# Variants of an antibody Fv against a class GN sortase

The target was a class GN sortase from Gammaproteobacteria: MLINETDGVSDLQQGRAGVWLKYLGLALLLVGTSLWMKGSYIYLKAELGQYLINRAWQQSLVSGSQYKPWFWADTWPLARMEIPSQGITQIVLAGDSGQALAFGPGHTSVSAQPGADGVVVISGHRDTHFRFLQYLALDDTIIVQNWEGQHTVYRVSGMQVVNEDVLIAPNNNVRNLMLVTCWPFNSSGANSKHRFIVHAQAIDKSL

The starting binder was an antibody Fv: VH: EVTLKESGPALVKPTQTLTLTCTFSGFSESPEQISFGWIRQPPGKALEWLANIIFSYLLHYNPSLKNRLTISKDTSKNQVVLTMTNMDPVDTATYYCARLDRGVLDVWGQGTMVTVSS VL: DIQMTQSPSSLSASVGDRVTITCLASEDISNKLAWYQQKPGKAPKLLIYAASTLQSGVPSRFSGSGSGTDYTLTISSLQPEDFATYYCQQYAITPWTFGGGTKVEIK

Computed backbone of the complex, before any changes:
């Protein structure tokens, strides 16, 4: 038996290289599968979240009571906002926490409730739910339906950019809406110290 | 026609608090829905923005003066009030109130001269 | 803060002259610029807003132009009542800031 040791060593090196390539391939597959599963989970969670939020909103309208979209939620649907000029319809959530703003515009809890006298303040992210604010014009219509099913029609009366250090004084003698987001709209930076504010005033009494 | 008239003391001593009143009239809108600003001009110098009240609930102050300024509106009296604490001779200026419409100061009062000296 | 640099600081001109005043912003102000005229002992008067829109009641010899950071007020044919100090102002971002002014005097 005249087996060349060089051939045997070459076969063994080829076999060890093949084993390492298989382990490397399996590791890459596991990493890729894990990343794909993470992305799919995030997407499905967002879609389910929107479905549950819309369902909770419909239940609120039927019952006249507020419903959480899931039992551990720190927010719930509070109003439906419609901007016909932009083709926008959004569910406004209670509070402006990071979780609430991830799913929609958030109502600032210390401000007037939708449909009440005072100033209703609603916040949203400039790159998602409130990106359309940059295209609003004076006299554009904003329609807000509260959880009791009542509509308030607002007309855009002003827009401005301010530093984040602005003060809001309580005032129950107006029926106004403020839509607030970060500014500028075209910046990707987290360093925004400025806010873009849209002011709107109610043009009818709630009937 | 919208008219604005500033009133207040012509002479203030250093460290005292200045209170200026702007009386407005001739508007068709609700007083609650009219926005105002205060601007000053030292003698022979450029204009300086002081504060705004947007509608009746959004307050802005010049950051260099914000610890010294308070703006308010009394719609029952058709007045906008500016209070400035700890007056100094460098605050000697003509003080104007103006209507703010769509981000622009389109109607100005005649101004009131305030001198700060011992 | 947005700084407004206005030039020239003064100029002398004759009735009928074309006068041009320049205003430079330290940042893009997106046409949120106003021009005011002020006569001695008087309050400022709004001439132009949104960089180029003429205020109601202002003579058509006044015009505004520019974009971004560079803005210009032009008086096409200077009249005796136009001898005054002119200010630019940005209203894009608070704090609102004014230019240093341009005094237009009789030659």
């Amino acid at each position: 038996m005249l087996i060349n040791e060089t051939d045997g060593v070459s076969d063994l090196q080829q076999g060890r290289a093949g084993v390492w390539l298989k382990y490397l391939g399996l590791a890459l597959l596991l990493v890729g599968t894990s990343l794909w599963m993470k992305g799919s989970y995030i997407y499905l969670k967002a879609e389910l979240g929107q479905y549950l939020i819309n369902r909770a909103w419909q239940q609120s309208l039927v019952s006249g009571s507020q419903y959480k979209p899931w039992f551990w939620a720190d927010t719930w649907p509070l109003a439906r906002m419609e901007i016909p000029s932009q083709g926008i319809t959004q569910i406004v959530l209670a509070g402006d926490s990071g979780q609430a703003l991830a799913f929609g515009p958030g109502h600032t809890s210390v401000s007037a409730q939708p449909g009440a006298d005072g100033v209703v303040v609603i916040s949203g992210h400039r790159d998602t739910h409130f990106r359309f604010l940059q295209y609003l014009a004076l006299d554009d219509t904003i329609i807000v339906q509260n959880w009791e099913g009542q509509h308030t029609v607002y007309r855009v009366s002003g827009m401005q950019v301010v530093n984040e250090d602005v003060l809001i004084a309580p005032n129950n003698n107006v029926r106004n809406l403020m839509l607030v987001t970060c500014w500028p709209f075209n910046s990707s930076g987290a360093n925004s110290k400025h806010r873009f504010i849209v002011h709107a005033q109610a043009i009818d009494k709630s009937l | 026609e919208v008219t604005l008239k500033e009133s207040g003391p012509a002479l203030v001593k250093p460290t005292q608090t200045l209170t200026l009143t702007c009386t407005f009239s001739g508007f068709s809108e609700s007083p609650e829905q009219i926005s105002f600003g205060w601007i000053r001009q030292p003698p022979g110098k450029a204009l300086e923005w002081l504060a705004n009240i947007i509608f009746s609930y959004l307050l802005h102050y010049n950051p260099s003066l914000k610890n010294r300024l308070t703006i308010s509106k009394d719609t029952s009296k058709n007045q906008v009030v500016l209070t400035m604490t700890n007056m100094d001779p460098v605050d000697t200026a003509t003080y104007y109130c103006a209507r703010l419409d769509r981000g622009v100061l389109d109607v100005w009062g005649q101004g009131t001269m305030v001198t700060v000296s011992s | 803060d947005i700084q407004m640099t206005q030039s020239p600081s003064s100029l002398s001109a004759s009735v009928g002259d074309r006068v041009t005043i320049t205003c430079l912003a330290s940042e893009d102000i997106s046409n949120k610029l106003a021009w005011y005229q002020q006569k001695p002992g008087k309050a400022p008067k709004l001439l132009i807003y949104a960089a180029s829109t003429l205020q109601s009641g202002v003579p058509s010899r006044f015009s505004g132009s520019g974009s971004g950071t560079d803005y210009t007020l032009t008086i096409s044919s200077l009249q005796p009542e136009d001898f005054a100090t002119y200010y630019c102002q940005q209203y894009a971002i608070t704090p609102w800031t004014f230019g240093g002014g341009t005094k237009v005097e009789i030659k």

All structures and binding effects described here were computed, and experiments might show otherwise. Heavy and light chain residues carry the prefixes H: and L:, and target residues carry none. Numbering is sequential along each chain.

The site combined strand residues, including Met159 to Asn163, Asn176 and His199, with loop residues, mainly between Asp165 and Val174. In the starting design, CDR-H2 paired its backbone with Leu167 and Ala169, and CDR-H1 reached Asn171 and Asn176. CDR-H3 touched Leu138, while CDR-L3 lay against Val161, Asn163, Trp183 and His194.

## The Met159 to Asn163 strand and its surroundings

Histidine in place of L:Thr94 left the Fv a weaker predicted binder. This CDR-L3 threonine had hydrogen-bonded with Asn163, and the mutant could not be placed reliably. The larger ring may have fitted poorly against the strand.

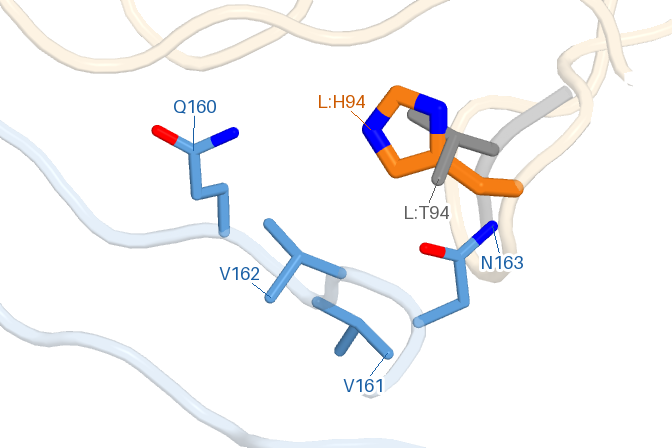
Histidine in place of L:Thr94 near Gln160 to Asn163, with the old side chain gray, the new one orange and target residues blue. These views use one predicted model apiece and draw its polar contacts as dashes; the text counts only contacts that most of the models share.

The predicted consequence of asparagine in place of H:Gly103 was greatly strengthened binding. The CDR-H3 glycine had made no steady contact, whereas the asparagine hydrogen-bonded to Gln160 and the backbone of Met159. Its amide probably anchored the loop to the strand, outweighing contacts lost at H:Tyr61 and L:Thr94. This mutant became the running best.

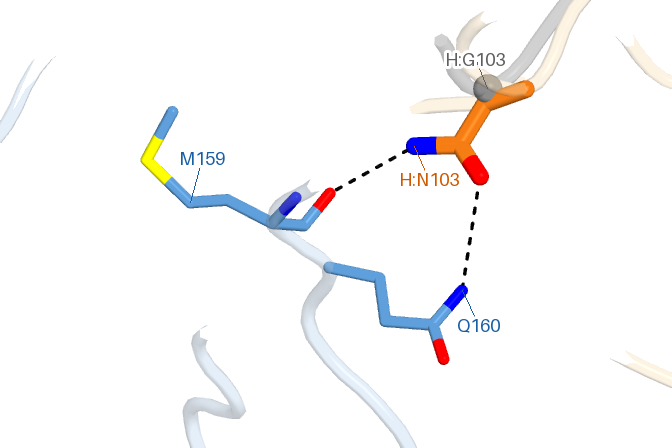
Asparagine in place of H:Gly103, beside Met159 and Gln160.

With arginine in place of H:Leu58 and alanine in place of both H:Tyr61 and L:Ile93, the modelled interface was likely far worse than that of the running best. H:Leu58 had rested on Val166 and His199, and L:Ile93 on Trp183 and His194, while H:Tyr61 only grazed Leu167. No dependable pose emerged. Lost hydrophobic packing was a plausible cause, although no single mutation could be blamed.

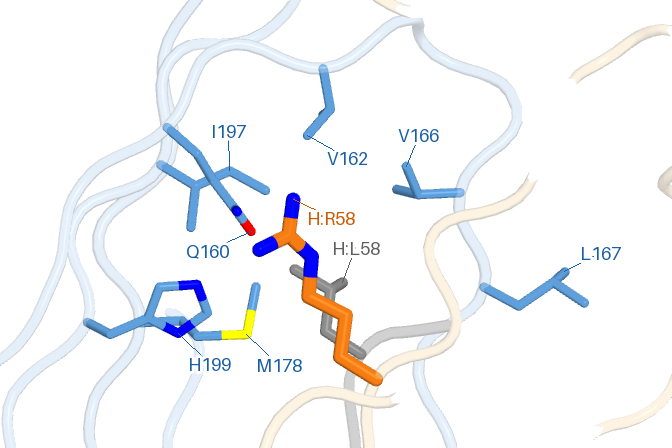
Arginine in place of H:Leu58, laid onto the earlier design's pose near Val166, Ile197 and His199.

Phenylalanine in place of L:Ile93 seemed to hurt predicted binding. The ring kept Trp183 and His194 as partners and added Val161, but H:Leu59 lost its packing against Leu167. The local contacts alone did not explain the decline.

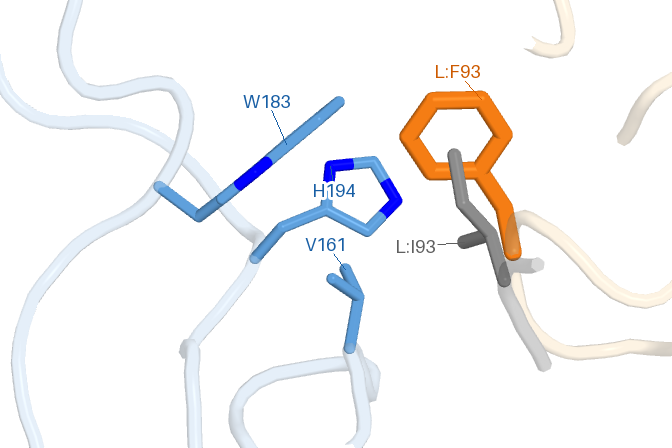
Phenylalanine in place of L:Ile93, beside Val161, Trp183 and His194.

## The heavy chain loops at Asn176, His199 and Leu138

Proline in place of H:Gln33, histidine in place of H:Tyr57 and valine in place of L:Thr94 left a far weaker predicted binder. H:Gln33 had hydrogen-bonded to Asn176 and Gln201. H:Tyr57 had nestled against Val119, Val174 and Met178 while bonding to Asn176 and His199, and L:Thr94 had only brushed the strand. The mutant's placement was uncertain, and the three effects could not be separated.

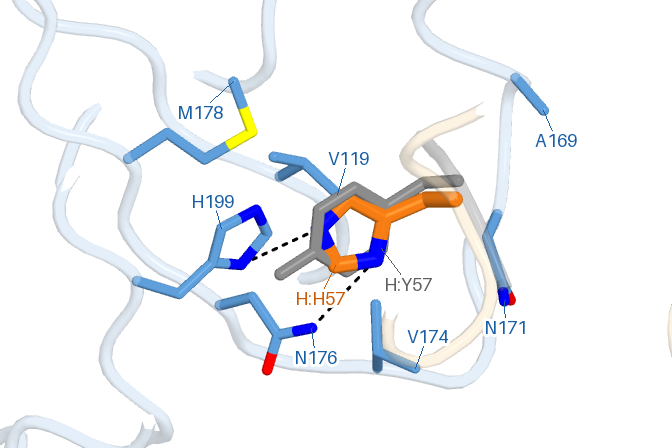
Histidine in place of H:Tyr57, among Val119, Asn176, Met178 and His199.

The computed result of tyrosine in place of H:Phe55 was preserved binding. The CDR-H2 ring stayed on His199 and gained a hydrogen bond to Ser157. Losses elsewhere, including the bond from H:Tyr57 to His199, may have offset that gain. The mutation was not kept.

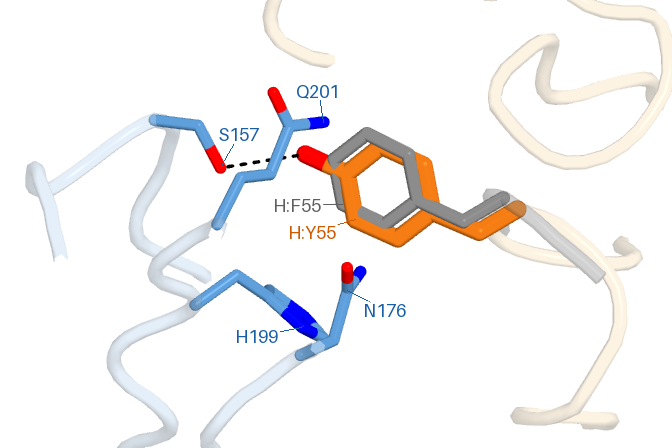
Tyrosine in place of H:Phe55, near Ser157 and His199.

With glycine in place of H:Arg102, the predicted interface was likely equal to that of the running best. The CDR-H3 contact with Leu138 disappeared, which suggested that it had contributed little. Arginine was retained.

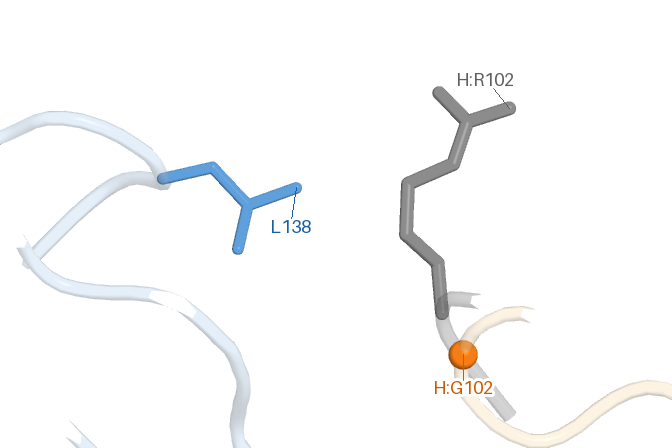
Glycine in place of H:Arg102, beside Leu138.

Phenylalanine in place of H:Tyr57 seemed to help modelled binding. The residue still lay against Val119, Asn176 and His199 and kept its backbone bond with Ala169, but lost the hydroxyl's bonds to Asn176 and His199. Elsewhere, L:Thr94 regained its bond to the Asn163 backbone and H:Phe55 reached Gln201, while bonds to Asn171 were lost. A hydroxyl must shed water to enter an interface, and here its bonds may not have repaid that cost. This mutant became the running best.

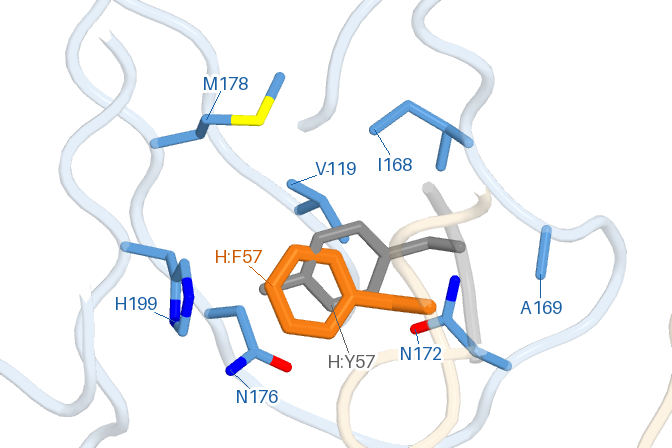
Phenylalanine in place of H:Tyr57, among Val119, Ala169, Asn176 and His199.

## CDR-L3 and CDR-H2 around Val161 and Val162

On this background, phenylalanine in place of L:Ile93 left a much weaker predicted binder. Isoleucine had fitted against Val161, Trp183 and His194. The mutant had no trustworthy pose, so its contacts could not account for the size of the loss.

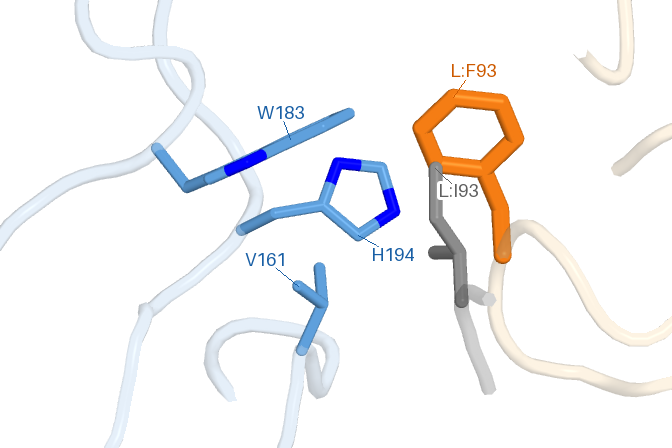
Phenylalanine in place of L:Ile93, with Val161, Trp183 and His194.

The expected consequence of serine in place of L:Thr94 was weakened binding. Serine still touched Val162 and formed hydrogen bonds with Asn163 and His194, but threonine's bonds to the backbones of Val161 and Asn163 were gone. The threonine methyl group may have helped to align the residue with the strand.

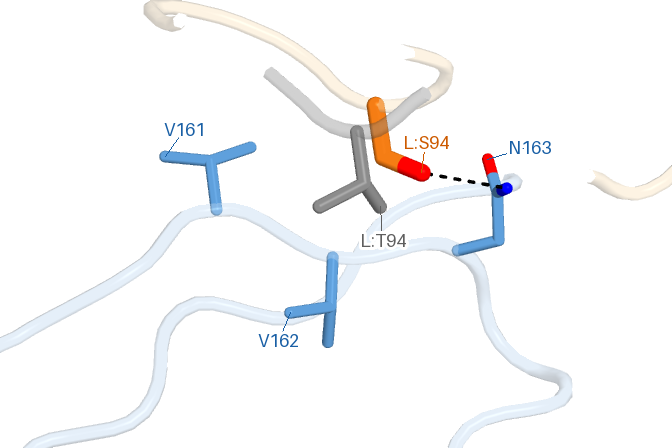
Serine in place of L:Thr94, along Val161, Val162 and Asn163.

With asparagine in place of H:His60, the computed interface likely matched that of the running best. The smaller CDR-H2 residue kept Val162 but lost Gln160. New packing of H:Leu58 against Val166 and Ile197 perhaps compensated. The mutation was not carried forward.

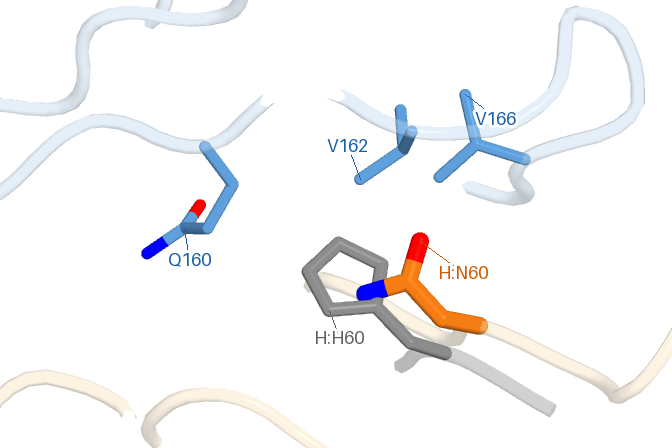
Asparagine in place of H:His60, near Gln160, Val162 and Val166.

Tyrosine in place of H:Phe57, valine in place of H:His60 and asparagine in place of L:Lys32 together seemed to help predicted binding. Tyrosine recovered its bonds to Asn176 and His199 and its contact with Met178. Valine exchanged Gln160 for Val166 while keeping Val162, and the CDR-L1 position made no steady contact before or after. Since tyrosine had earlier fared worse than phenylalanine, the hydrophobic match among the valines was a plausible source of the gain, but no mutant isolated it. All three mutations entered the running best.

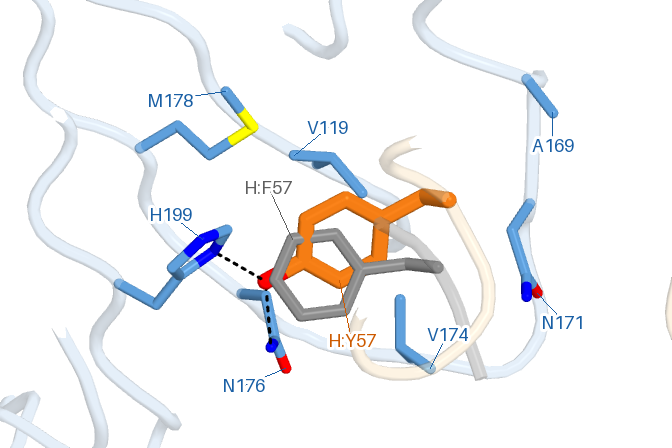
Tyrosine in place of H:Phe57, among Val119, Asn176, Met178 and His199.

## Polar contacts and packing around CDR-H2

Leucine in place of H:Glu32, with isoleucine in place of both H:Asn103 and L:Thr94, left a far weaker predicted binder. Leucine stayed against Asn173 and Val174 but lost the bond to Asn171. H:Ile103 scarcely reached Met159, and L:Ile94 kept only the packing against Val162. Nonpolar side chains cannot form hydrogen bonds, and the combined loss of these bonds probably caused the decline.

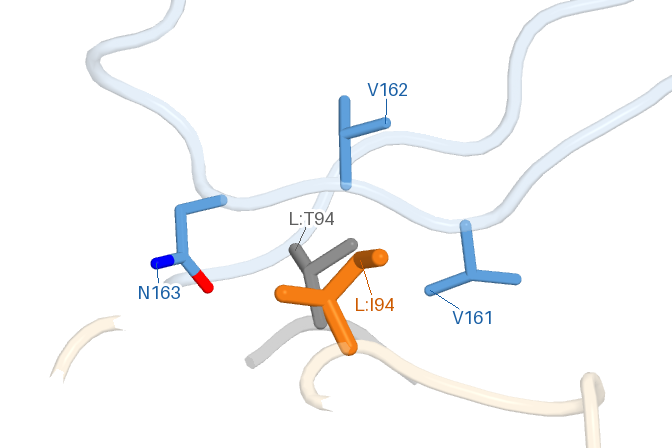
Isoleucine in place of L:Thr94, along Val161, Val162 and Asn163.

The modelled consequence of asparagine in place of H:Arg102 was preserved binding. The shorter side chain only skimmed Leu138, which, like the glycine result, suggested a dispensable contact. The running best was unchanged.

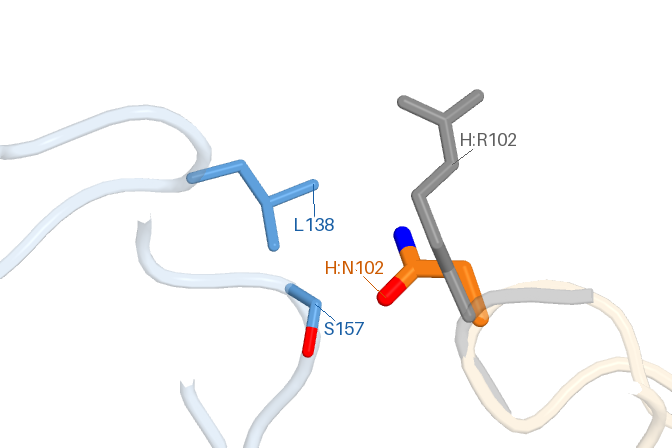
Asparagine in place of H:Arg102, near Leu138 and Ser157.

With leucine in place of H:Gln33, asparagine in place of H:Phe55 and tryptophan in place of L:Thr94, the predicted interface was likely far worse than that of the running best. Leucine gave up the bond to Gln201 for contact with Val174, and asparagine lost the ring's packing on Ser157 and His199. Tryptophan lay against Gln160 and Val162 and kept the backbone bond with Val161, but no longer bonded to Asn163 or His194. Any of these losses could have contributed.

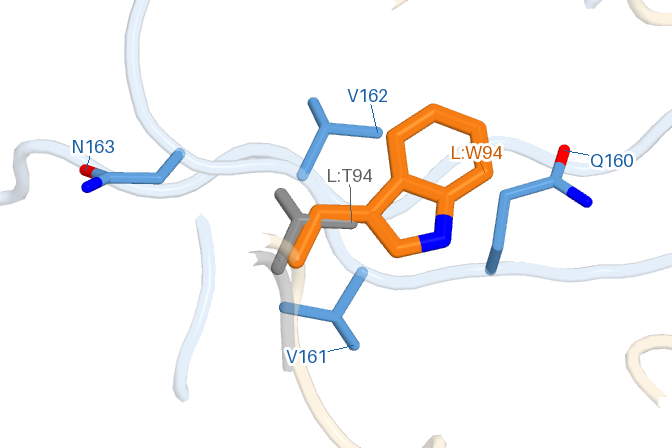
Tryptophan in place of L:Thr94, along Gln160 to Asn163.

Phenylalanine in place of L:Ile93, now on the background containing H:Val60, seemed neutral for predicted binding. Both side chains met Val161, Trp183 and His194, and only the packing of H:Glu32 against Asn173 was lost. The contacts did not reveal why this background tolerated the ring. Isoleucine was retained.

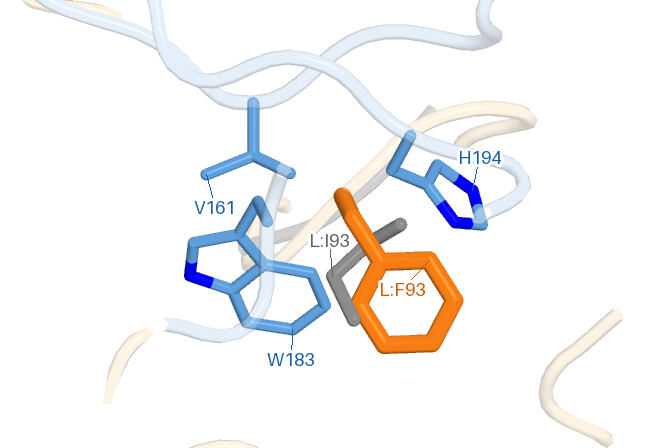
Phenylalanine in place of L:Ile93, next to Val161, Trp183 and His194.

## The interface as a whole

The best design differed from the start by H:Val60, H:Asn103 and L:Asn32, and was predicted to bind far better, with a confidently modelled interface: VH: EVTLKESGPALVKPTQTLTLTCTFSGFSESPEQISFGWIRQPPGKALEWLANIIFSYLLVYNPSLKNRLTISKDTSKNQVVLTMTNMDPVDTATYYCARLDRNVLDVWGQGTMVTVSS VL: DIQMTQSPSSLSASVGDRVTITCLASEDISNNLAWYQQKPGKAPKLLIYAASTLQSGVPSRFSGSGSGTDYTLTISSLQPEDFATYYCQQYAITPWTFGGGTKVEIK

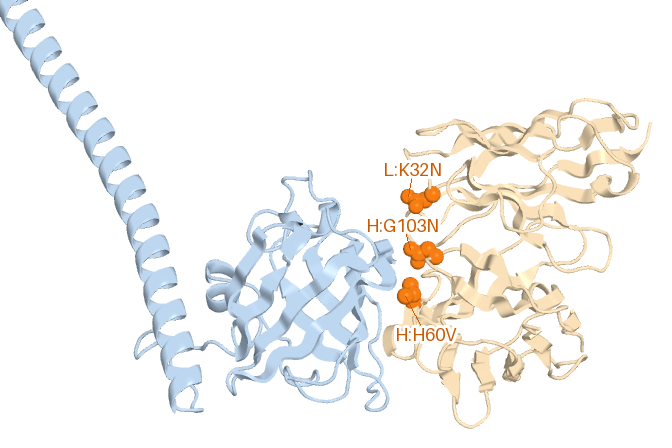
The whole final complex, with the target pale blue, the binder pale orange and side chains that differ from the start as orange spheres.

The predictions favored a CDR-H2 that paired its backbone with Leu167 and Ala169 and presented largely hydrophobic side chains. Aromatic rings at H:55 and H:57 lay against His199, while H:Leu58 and H:Val60 covered Val162, Val166 and Ile197. Either phenylalanine or tyrosine served at H:55. At H:57, phenylalanine won the only direct comparison, although the best design carried tyrosine.

Along the target strand, the predictions favored compact hydrogen-bonding residues: asparagine at H:103, the clearest single gain, and threonine at L:94, where both serine and histidine fared worse. Isoleucine was the safer choice at L:93, since phenylalanine was at best neutral, whereas H:102 tolerated smaller residues. The combined mutants argued, less specifically, against nonpolar replacements at H:Glu32, H:Gln33, H:Asn103 and L:Thr94, and against charged or smaller side chains at the main packing positions.